Scientist: The target is a phage tail assembly chaperone from Comamonas: MTVVLSKVAFWAPVTFTRVGDDGKPETLEFRARYKHLKKSVRLDLDRRLQAIHLNAEVRKDLVQRMEDPATPEYQRKEIRLMLDAKQITDAEFLNEVLCDWELKGSDGQFIPYTEAARAELEEELDGLEIALFRAYQKARQNAAAPAAVEKNSEQPSATTS

The starting minibinder is: NVLDREFAQLLFFGLFILLKGPGLSDEIKKAIREAMSAVEKKESVAKIQRLLKDLIEMWSDAGHDAYADTLGYSIRSLPPDNN

The predicted pose of the binder on its target:
């Protein structure tokens, strides 16, 4: 068991809807726990997410900007980091930030969080990882905004108390 | 209350990437350029966050959800306690 937890982590609500055993929509509601990332890790992950959108034309434009004598050195440095960044998948991102959950199986028992359990459940619950990914984004957005703005969300705002 | 320099560079180039995306309306391009200008001018974190939230709404309404998720990461990487 090699879960590395930061000293600071937080719980966030996750909502996921699937087709239930009776063919009708079934909503799964649970909590997931995410790390507060160190600054350098956040910058690297964000850069790798941005790399998903670096097609050949954008790369060419970035190289041209890097080669422009008017471009400041701090911009040249960032462009090089962007061009060298490896893309990241949703699964790889969750490996870096997700560290726990309170998710029950069909037998009513909690499923311990592991990356393997998450991957197995994604095979059964298409879109689970997207839901986990978006729950993380929403929780971080709420932490950055005034608390009153999100009161009408279906997600319980009380989980941010 | 100004952005940390490293976050500002990441955000600026994230917006630069998005500006080059296909199918953007002139209104969205203008909003992206406005956010880029605010970052370059080192305007307040609160103003930049507002511009980015408005941009995400415009983008989501236009059906560019994949880019909205990526831009949302850039916003969520801003340190709200860095002031």
């Amino acid at each position: 068991m090699t879960v590395v937890l930061s000293k600071v982590a937080f719980w966030a609500p996750v909502t996921f809807t699937r087709v239930g055993d009776d063919g009708k929509p079934e909503t799964l509601e649970f909590r997931a726990r995410y790390k507060h990332l160190k600054k350098s890790v956040r910058l690297d992950l964000d850069r790798r997410l941005q790399a998903i959108h670096l097609n050949a034309e954008v790369r060419k434009d970035l190289v041209q900007r890097m080669e422009d004598p008017a471009t400041p050195e701090y911009q040249r440095k960032e462009i090089r980091l962007m061009l060298d960044a490896k893309q990241i998948t949703d699964a790889e991102f969750l490996n870096e930030v997700l560290c726990d959950w309170e998710l029950k199986g069909s037998d009513g028992q909690f499923i311990p969080y592991t990356e393997a359990a998450r991957a197995e459940l994604e095979e059964e619950l298409d879109g689970l990882e997207i839901a986990l990914f978006r729950a993380y984004q929403k929780a971080r957005q709420n932490a950055a905004a005034p608390a009153a703005v999100e009161k009408n969300s279906e997600q319980p705002s009380a989980t941010t108390s | 209350n100004v952005l940390d320099r490293e976050f500002a560079q990441l955000l600026f180039f994230g917006l630069f990437i998005l500006l080059k995306g296909p199918g953007l309306s002139d209104e969205i391009k203008k909003a992206i350029r406005e956010a880029m200008s605010a970052v370059e001018k080192k305007e307040s974190v609160a103003k930049i966050q507002r511009l980015l939230k408005d941009l995400i709404e415009m983008w989501s309404d236009a059906g560019h959800d994949a880019y909205a998720d990526t831009l949302g990461y850039s916003i969520r990487s801003l340190p709200p306690d860095n002031n």

Every structure and outcome discussed here is a computational prediction, with nothing measured.

How does the binder fare with Q49I in helix 3 and S77M in helix 4?

Colleague: That variant is inferior by the score, so the starting design remains the current lead. Originally, binder Gln49 grazes target Ala144, and binder Ser77 hydrogen-bonds to target Asp46. Methionine cannot supply that hydroxyl, but the variant's placement on the target is too uncertain to interpret, and neither replacement can be blamed alone.

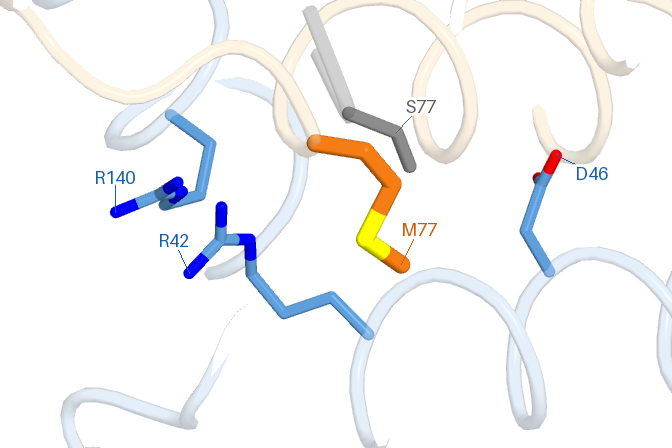
S77M is shown with target Arg42, Asp46 and Arg140, with the old side chain gray, the new one orange and target residues blue. The close-ups each come from a single predicted structure, whose polar contacts are dashed; the description keeps to bonds found in a majority of the models.

Scientist: What about F13L, in helix 1?

Colleague: The score is about level, and Phe13 stays. Its ring lies against target Leu62, Arg65, Gln75, Glu78, Ile79 and Met82, whereas leucine reaches only Glu78 and Ile79. A smaller hydrophobic side chain apparently suffices in this background.

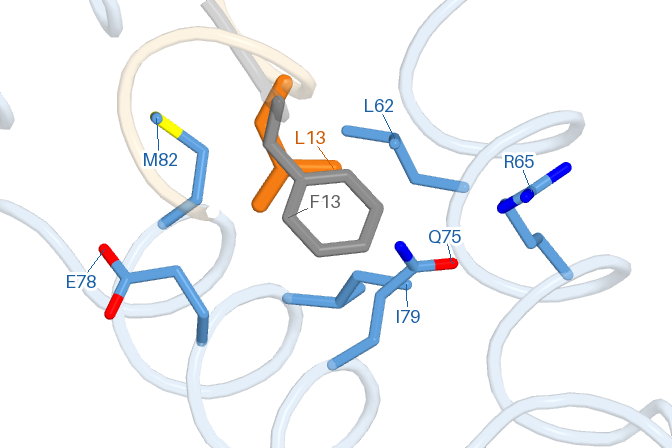
F13L is shown among target Leu62, Arg65, Gln75, Glu78, Ile79 and Met82.

Scientist: And Q9S, a turn earlier?

Colleague: It is effectively a tie, so it is not kept. Binder Gln9 meets target Tyr74, Gln75 and Glu78, and the shorter serine retains only Glu78. Binder Leu10 also gains contact with that glutamate while losing its backbone hydrogen bond to target Gln50. Glutamine's reach seems dispensable here.

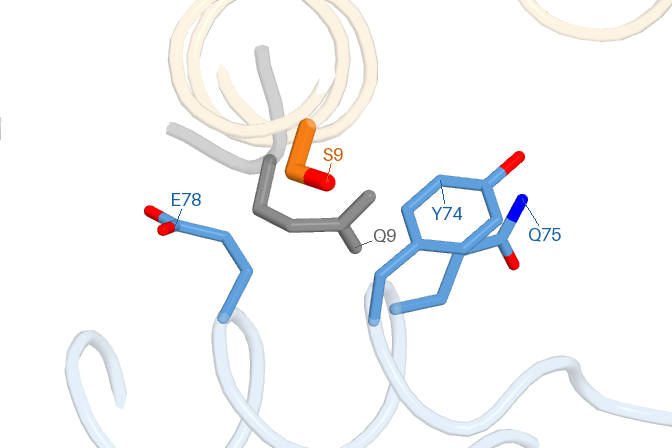
Q9S appears beside target Tyr74, Gln75 and Glu78.

Scientist: What does Q49R do in helix 3?

Colleague: By the score it is superior, and it becomes the current lead. Glutamine's faint touch on target Ala144 gives way to an arginine with no consistent partner, so direct contacts do not explain the gain. Elsewhere, binder Leu18 meets target His53, and binder Tyr73 meets target Leu45 and Asp46. Binder Leu10 and Phe12 lose target Gln50 and Arg65, respectively. The effect may be indirect.

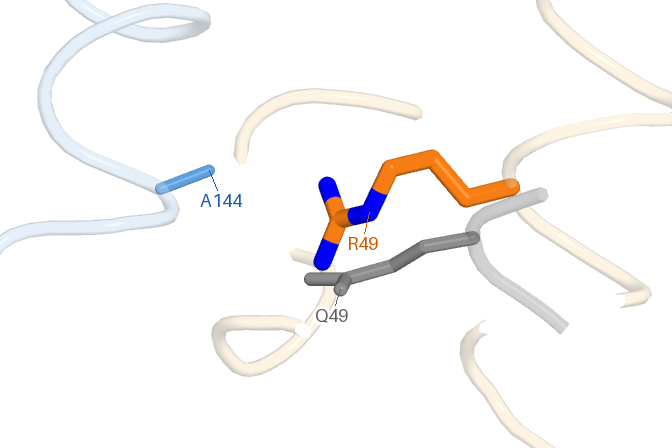
Q49R is drawn with target Ala144.

Scientist: Suppose we combine L10V in helix 1 with G21Q in the following loop?

Colleague: The pair is superior by the score, and both are carried forward. Valine preserves leucine's contacts with target Leu43, Asp46 and Arg47. Binder Gly21 has no lasting partner, but glutamine rests against target His53 and hydrogen-bonds to its backbone. Binder Arg76 also gains a hydrogen bond to the backbone of target Gln137 and contact with Gln141. The new loop contact plausibly helps, though the replacements' contributions cannot be separated.

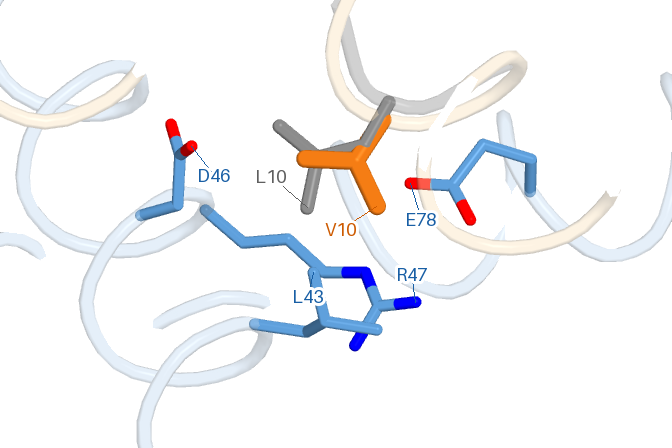
L10V is shown with target Leu43, Asp46, Arg47 and Glu78.

Scientist: How does F13D compare?

Colleague: It is far inferior by the score and is dropped. Aspartate forms a salt bridge with target Arg65, but gives up the ring's packing, including that against target Leu62 and Ile79. It also puts a negative charge near target Glu78. Lost nonpolar contact and repulsion probably outweigh the bridge.

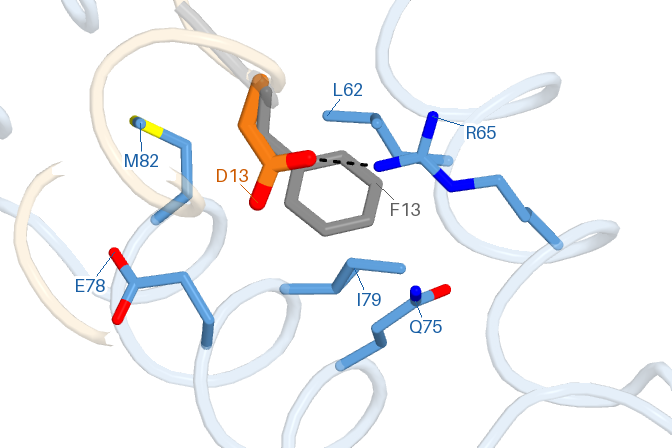
F13D appears with target Leu62, Arg65, Glu78 and Ile79.

Scientist: What happens with Q9L in helix 1 plus Y73R in helix 4?

Colleague: The current lead holds, as this variant is inferior by the score. Leucine keeps glutamine's contacts with target Tyr74 and Glu78. Binder Tyr73 nestles among target Leu45, Asp46, Leu49, Phe93 and Tyr136 and hydrogen-bonds to the Arg42 backbone. Of these, arginine keeps only Leu49, instead meeting target Phe133 and Gln137 and forming a salt bridge with Asp90. Removing a ring from a largely hydrophobic pocket is the likelier cause, although Y73R is not isolated here.

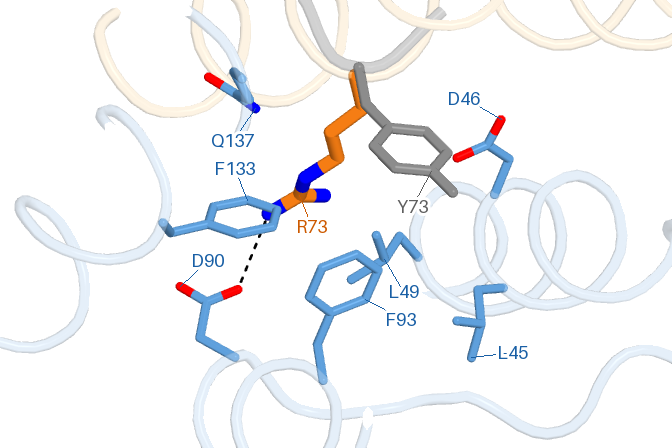
Y73R is shown among target Leu45, Asp46, Leu49, Asp90, Phe93, Phe133 and Gln137.

Scientist: And Y67N, also in helix 4?

Colleague: It comes out inferior by the score, so Tyr67 stays. The tyrosine leans on target His53, while asparagine finds no stable partner. Binder Val10 and Arg76 also lose target Arg47 and Gln137, respectively, although binder Glu6 gains a salt bridge to target Lys39. The ring may help seat the binder.

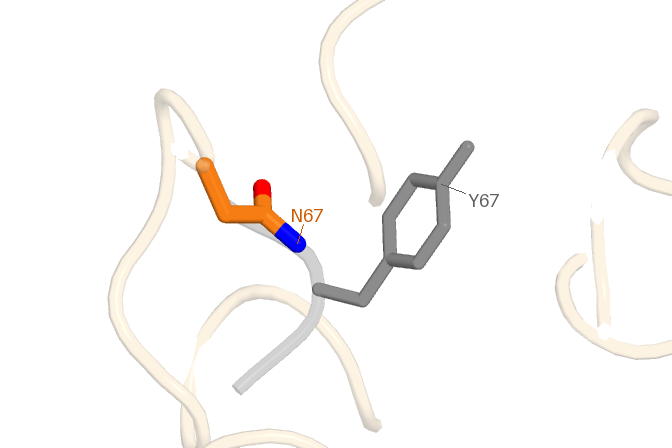
Y67N is shown with the old binder laid onto the new pose and no target residue close enough to draw.

Scientist: What about methionine in helix 1, F13M?

Colleague: By the score, that is inferior, and it is set aside. Where phenylalanine is well packed, methionine only brushes target Gln50, Leu62, Glu78, Ile79 and Met82. New backbone hydrogen bonds from binder Val10 and Gly14 to target Gln50 evidently do not compensate. Since leucine is tolerated in the starting design, shape may matter as well as hydrophobicity.

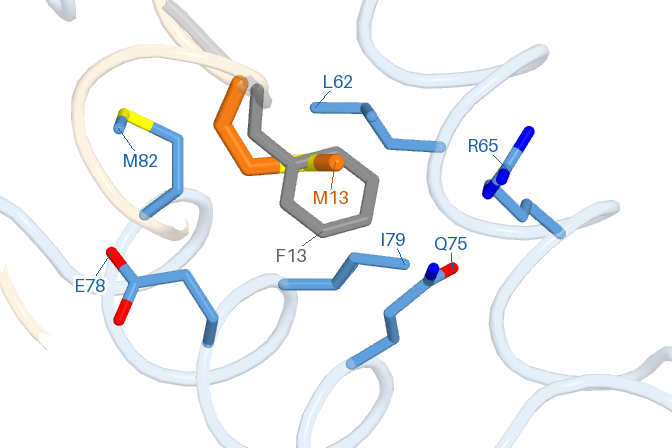
F13M is drawn with target Leu62, Arg65, Gln75, Glu78, Ile79 and Met82.

Scientist: How does I17L fare, a turn further along?

Colleague: This variant is inferior by the score, leaving Ile17 in place. Both side chains touch target Leu54, Val58 and Met82, but leucine trades His53 for Gln50. Binder Thr70 also loses target Leu49, and binder Arg76 loses its hydrogen bond to target Gln137 and contact with Gln141. Different branching may alter how both helices settle.

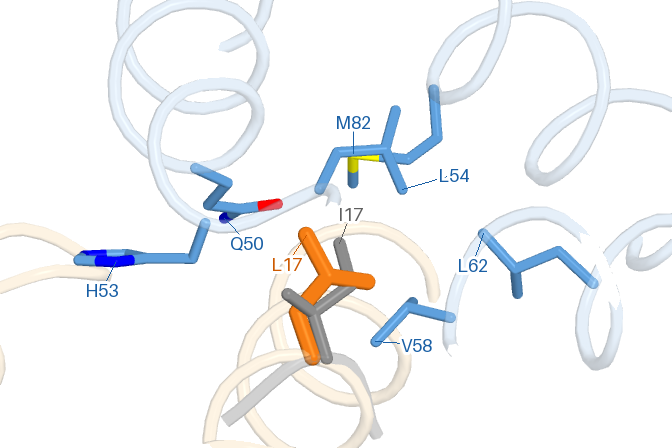
I17L appears among target Gln50, His53, Leu54, Val58, Leu62 and Met82.

Scientist: What comes of D65F, in helix 4?

Colleague: There is no appreciable change in the score, and it is not adopted. Aspartate and phenylalanine both merely skim target Arg134, suggesting that this edge position offers a ring little surface to cover.

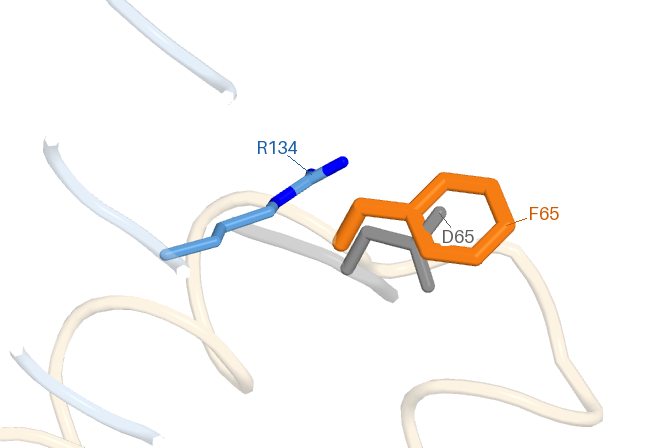
D65F is shown beside target Arg134.

Scientist: And R76G, further along that helix?

Colleague: It is far superior by the score and joins the current lead. Binder Arg76 lies against target Gln137, Arg140 and Gln141, hydrogen-bonding to the Gln137 backbone, whereas glycine hardly reaches the latter two. However, the backbones of binder Gly72 and Tyr73 now hydrogen-bond to target Gln141 and Arg140, respectively, and the tyrosine also rests against that arginine. Binder Asp69 loses its backbone bond to target Gln137. Glycine usually destabilizes a helix, but removing bulk here may let the neighboring backbone approach the target.

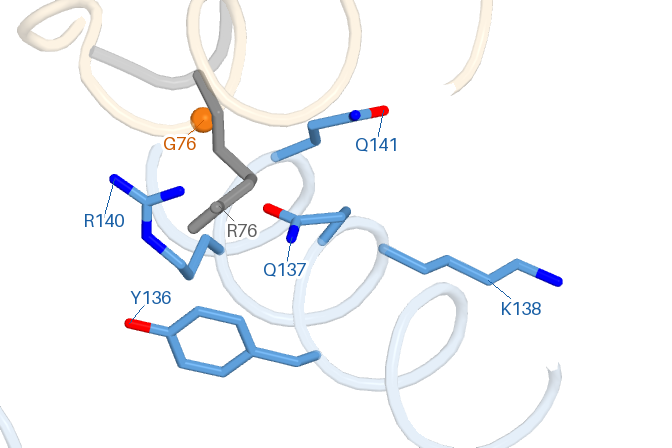
R76G is drawn with target Tyr136, Gln137, Lys138, Arg140 and Gln141.

Scientist: What about N82S, in the binder's tail?

Colleague: The two are about even by the score, so Asn82 remains. Neither residue holds a persistent contact with the target, which fits a position outside the interface.

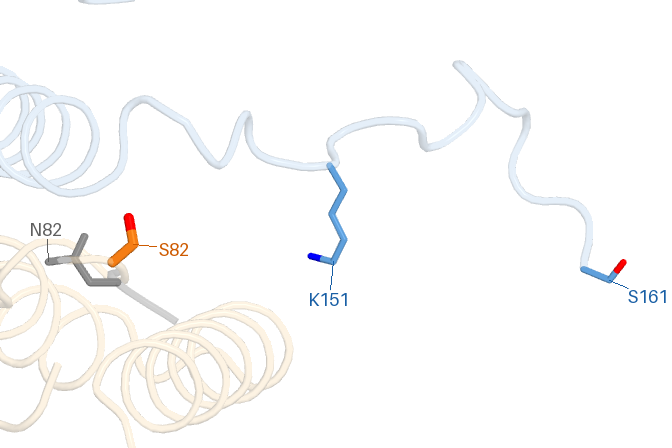
N82S is shown with target Lys151 and Ser161.

Scientist: How about I75L in helix 4 with L78M in the loop beyond?

Colleague: The score is essentially unchanged, and neither is kept. Leucine preserves isoleucine's contact with target Gln141. Binder Leu78 has no regular partner, and methionine only grazes target Ala144, so these conservative replacements seem to add little.

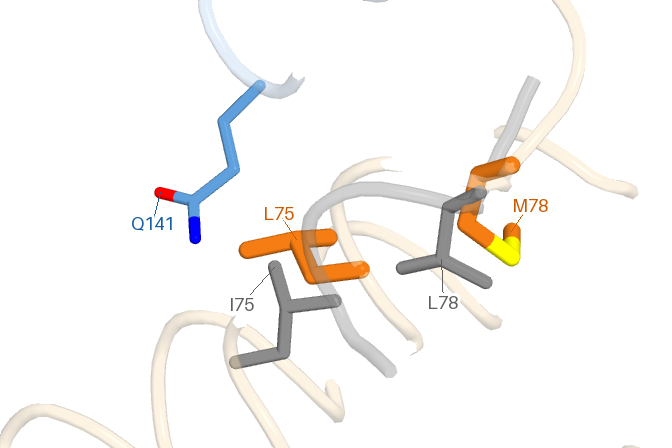
I75L and L78M appear with target Gln141.

Scientist: What is the result of F13S together with G76E?

Colleague: That combination is far inferior by the score, and both are discarded. Serine loses the ring's broad packing and just brushes target Glu78 and Met82. Glutamate reaches target Tyr136 and Arg140, forming a salt bridge and a backbone hydrogen bond with the latter. Meanwhile, binder Tyr73 loses its contacts with target Gln137 and Arg140. Either replacement could be costly, and their shares are unknown.

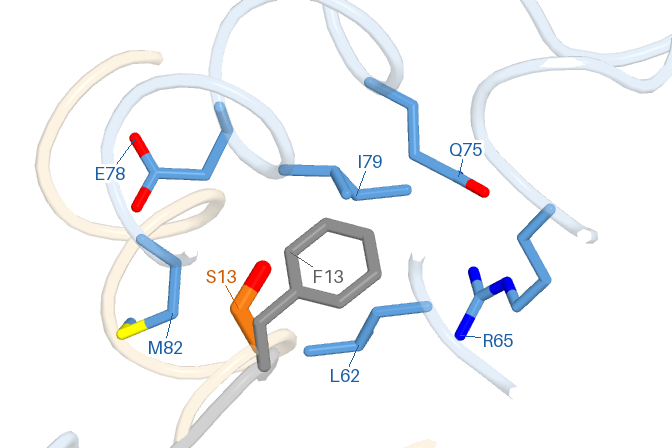
F13S is shown among target Leu62, Arg65, Gln75, Glu78, Ile79 and Met82.

Scientist: And G76Y by itself?

Colleague: Tyrosine is inferior to glycine by the score and is not retained. It makes richer contacts, touching target Arg42 and hydrogen-bonding to Tyr136 and Arg140. Yet binder Tyr73 again loses target Gln137 and Arg140, including its backbone bond to the arginine. That bond is absent with arginine, glutamate or tyrosine at binder position 76, suggesting that large side chains there obstruct a more favorable arrangement.

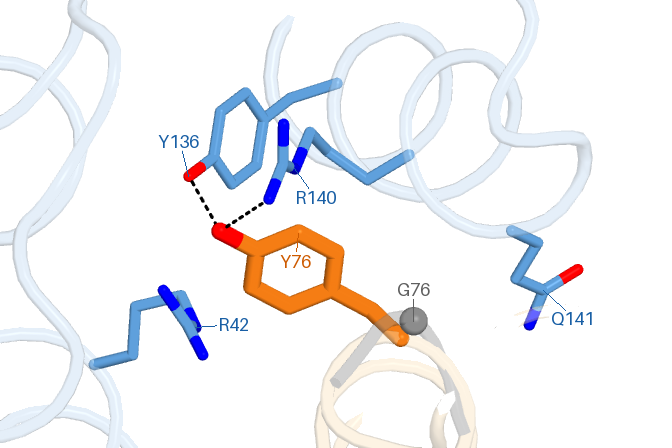
G76Y is drawn with target Arg42, Tyr136, Arg140 and Gln141.

Scientist: Which design is best overall?

Colleague: The one carrying L10V, G21Q, Q49R and R76G. It is far superior to the start by the score, and its interface is predicted with confidence.

Its sequence is: NVLDREFAQVLFFGLFILLKQPGLSDEIKKAIREAMSAVEKKESVAKIRRLLKDLIEMWSDAGHDAYADTLGYSIGSLPPDNN

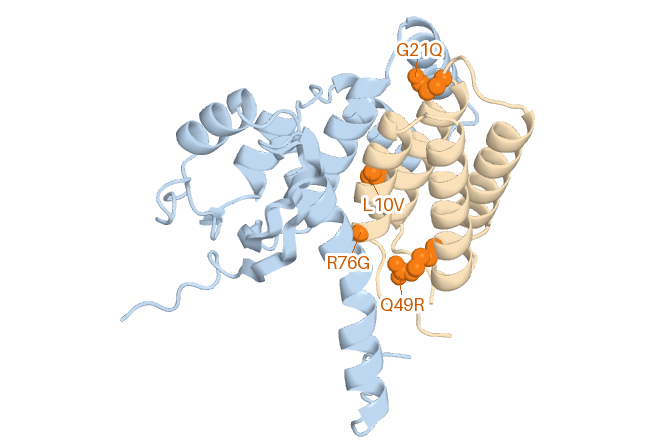
The whole final complex is shown with the target pale blue, the binder pale orange and side chains that differ from the start as orange spheres.

Scientist: What does this target want from a binder?

Colleague: The predictions favor an interface carried by binder helices 1 and 4. On helix 1, position 13 suits a well-fitting hydrophobic residue against target Leu62 and Ile79. Phenylalanine serves, and leucine is tolerated in the starting background. Position 17 favors isoleucine over leucine. Target His53 is surrounded by binder Ile17, Leu18, Gln21, Thr70 and Tyr67, with a ring preferred at 67, while the evidence for Gln21 is shared with Val10.

On helix 4, the predictions favor tyrosine at 73, in the pocket lined by target Leu45, Leu49, Phe93 and Tyr136, and glycine at 76, apparently leaving room for backbone hydrogen bonds. Modelled salt bridges flank these sites, linking binder Asp4, Glu6, Lys20 and Asp69 to target Lys39, Arg47, Asp61 and Arg134, respectively. Binder positions 9, 65, 75, 78 and 82 seem more forgiving.

The predictions argue against aspartate or methionine at 13, against bulk at 76, and against giving up a well-seated ring for a salt bridge.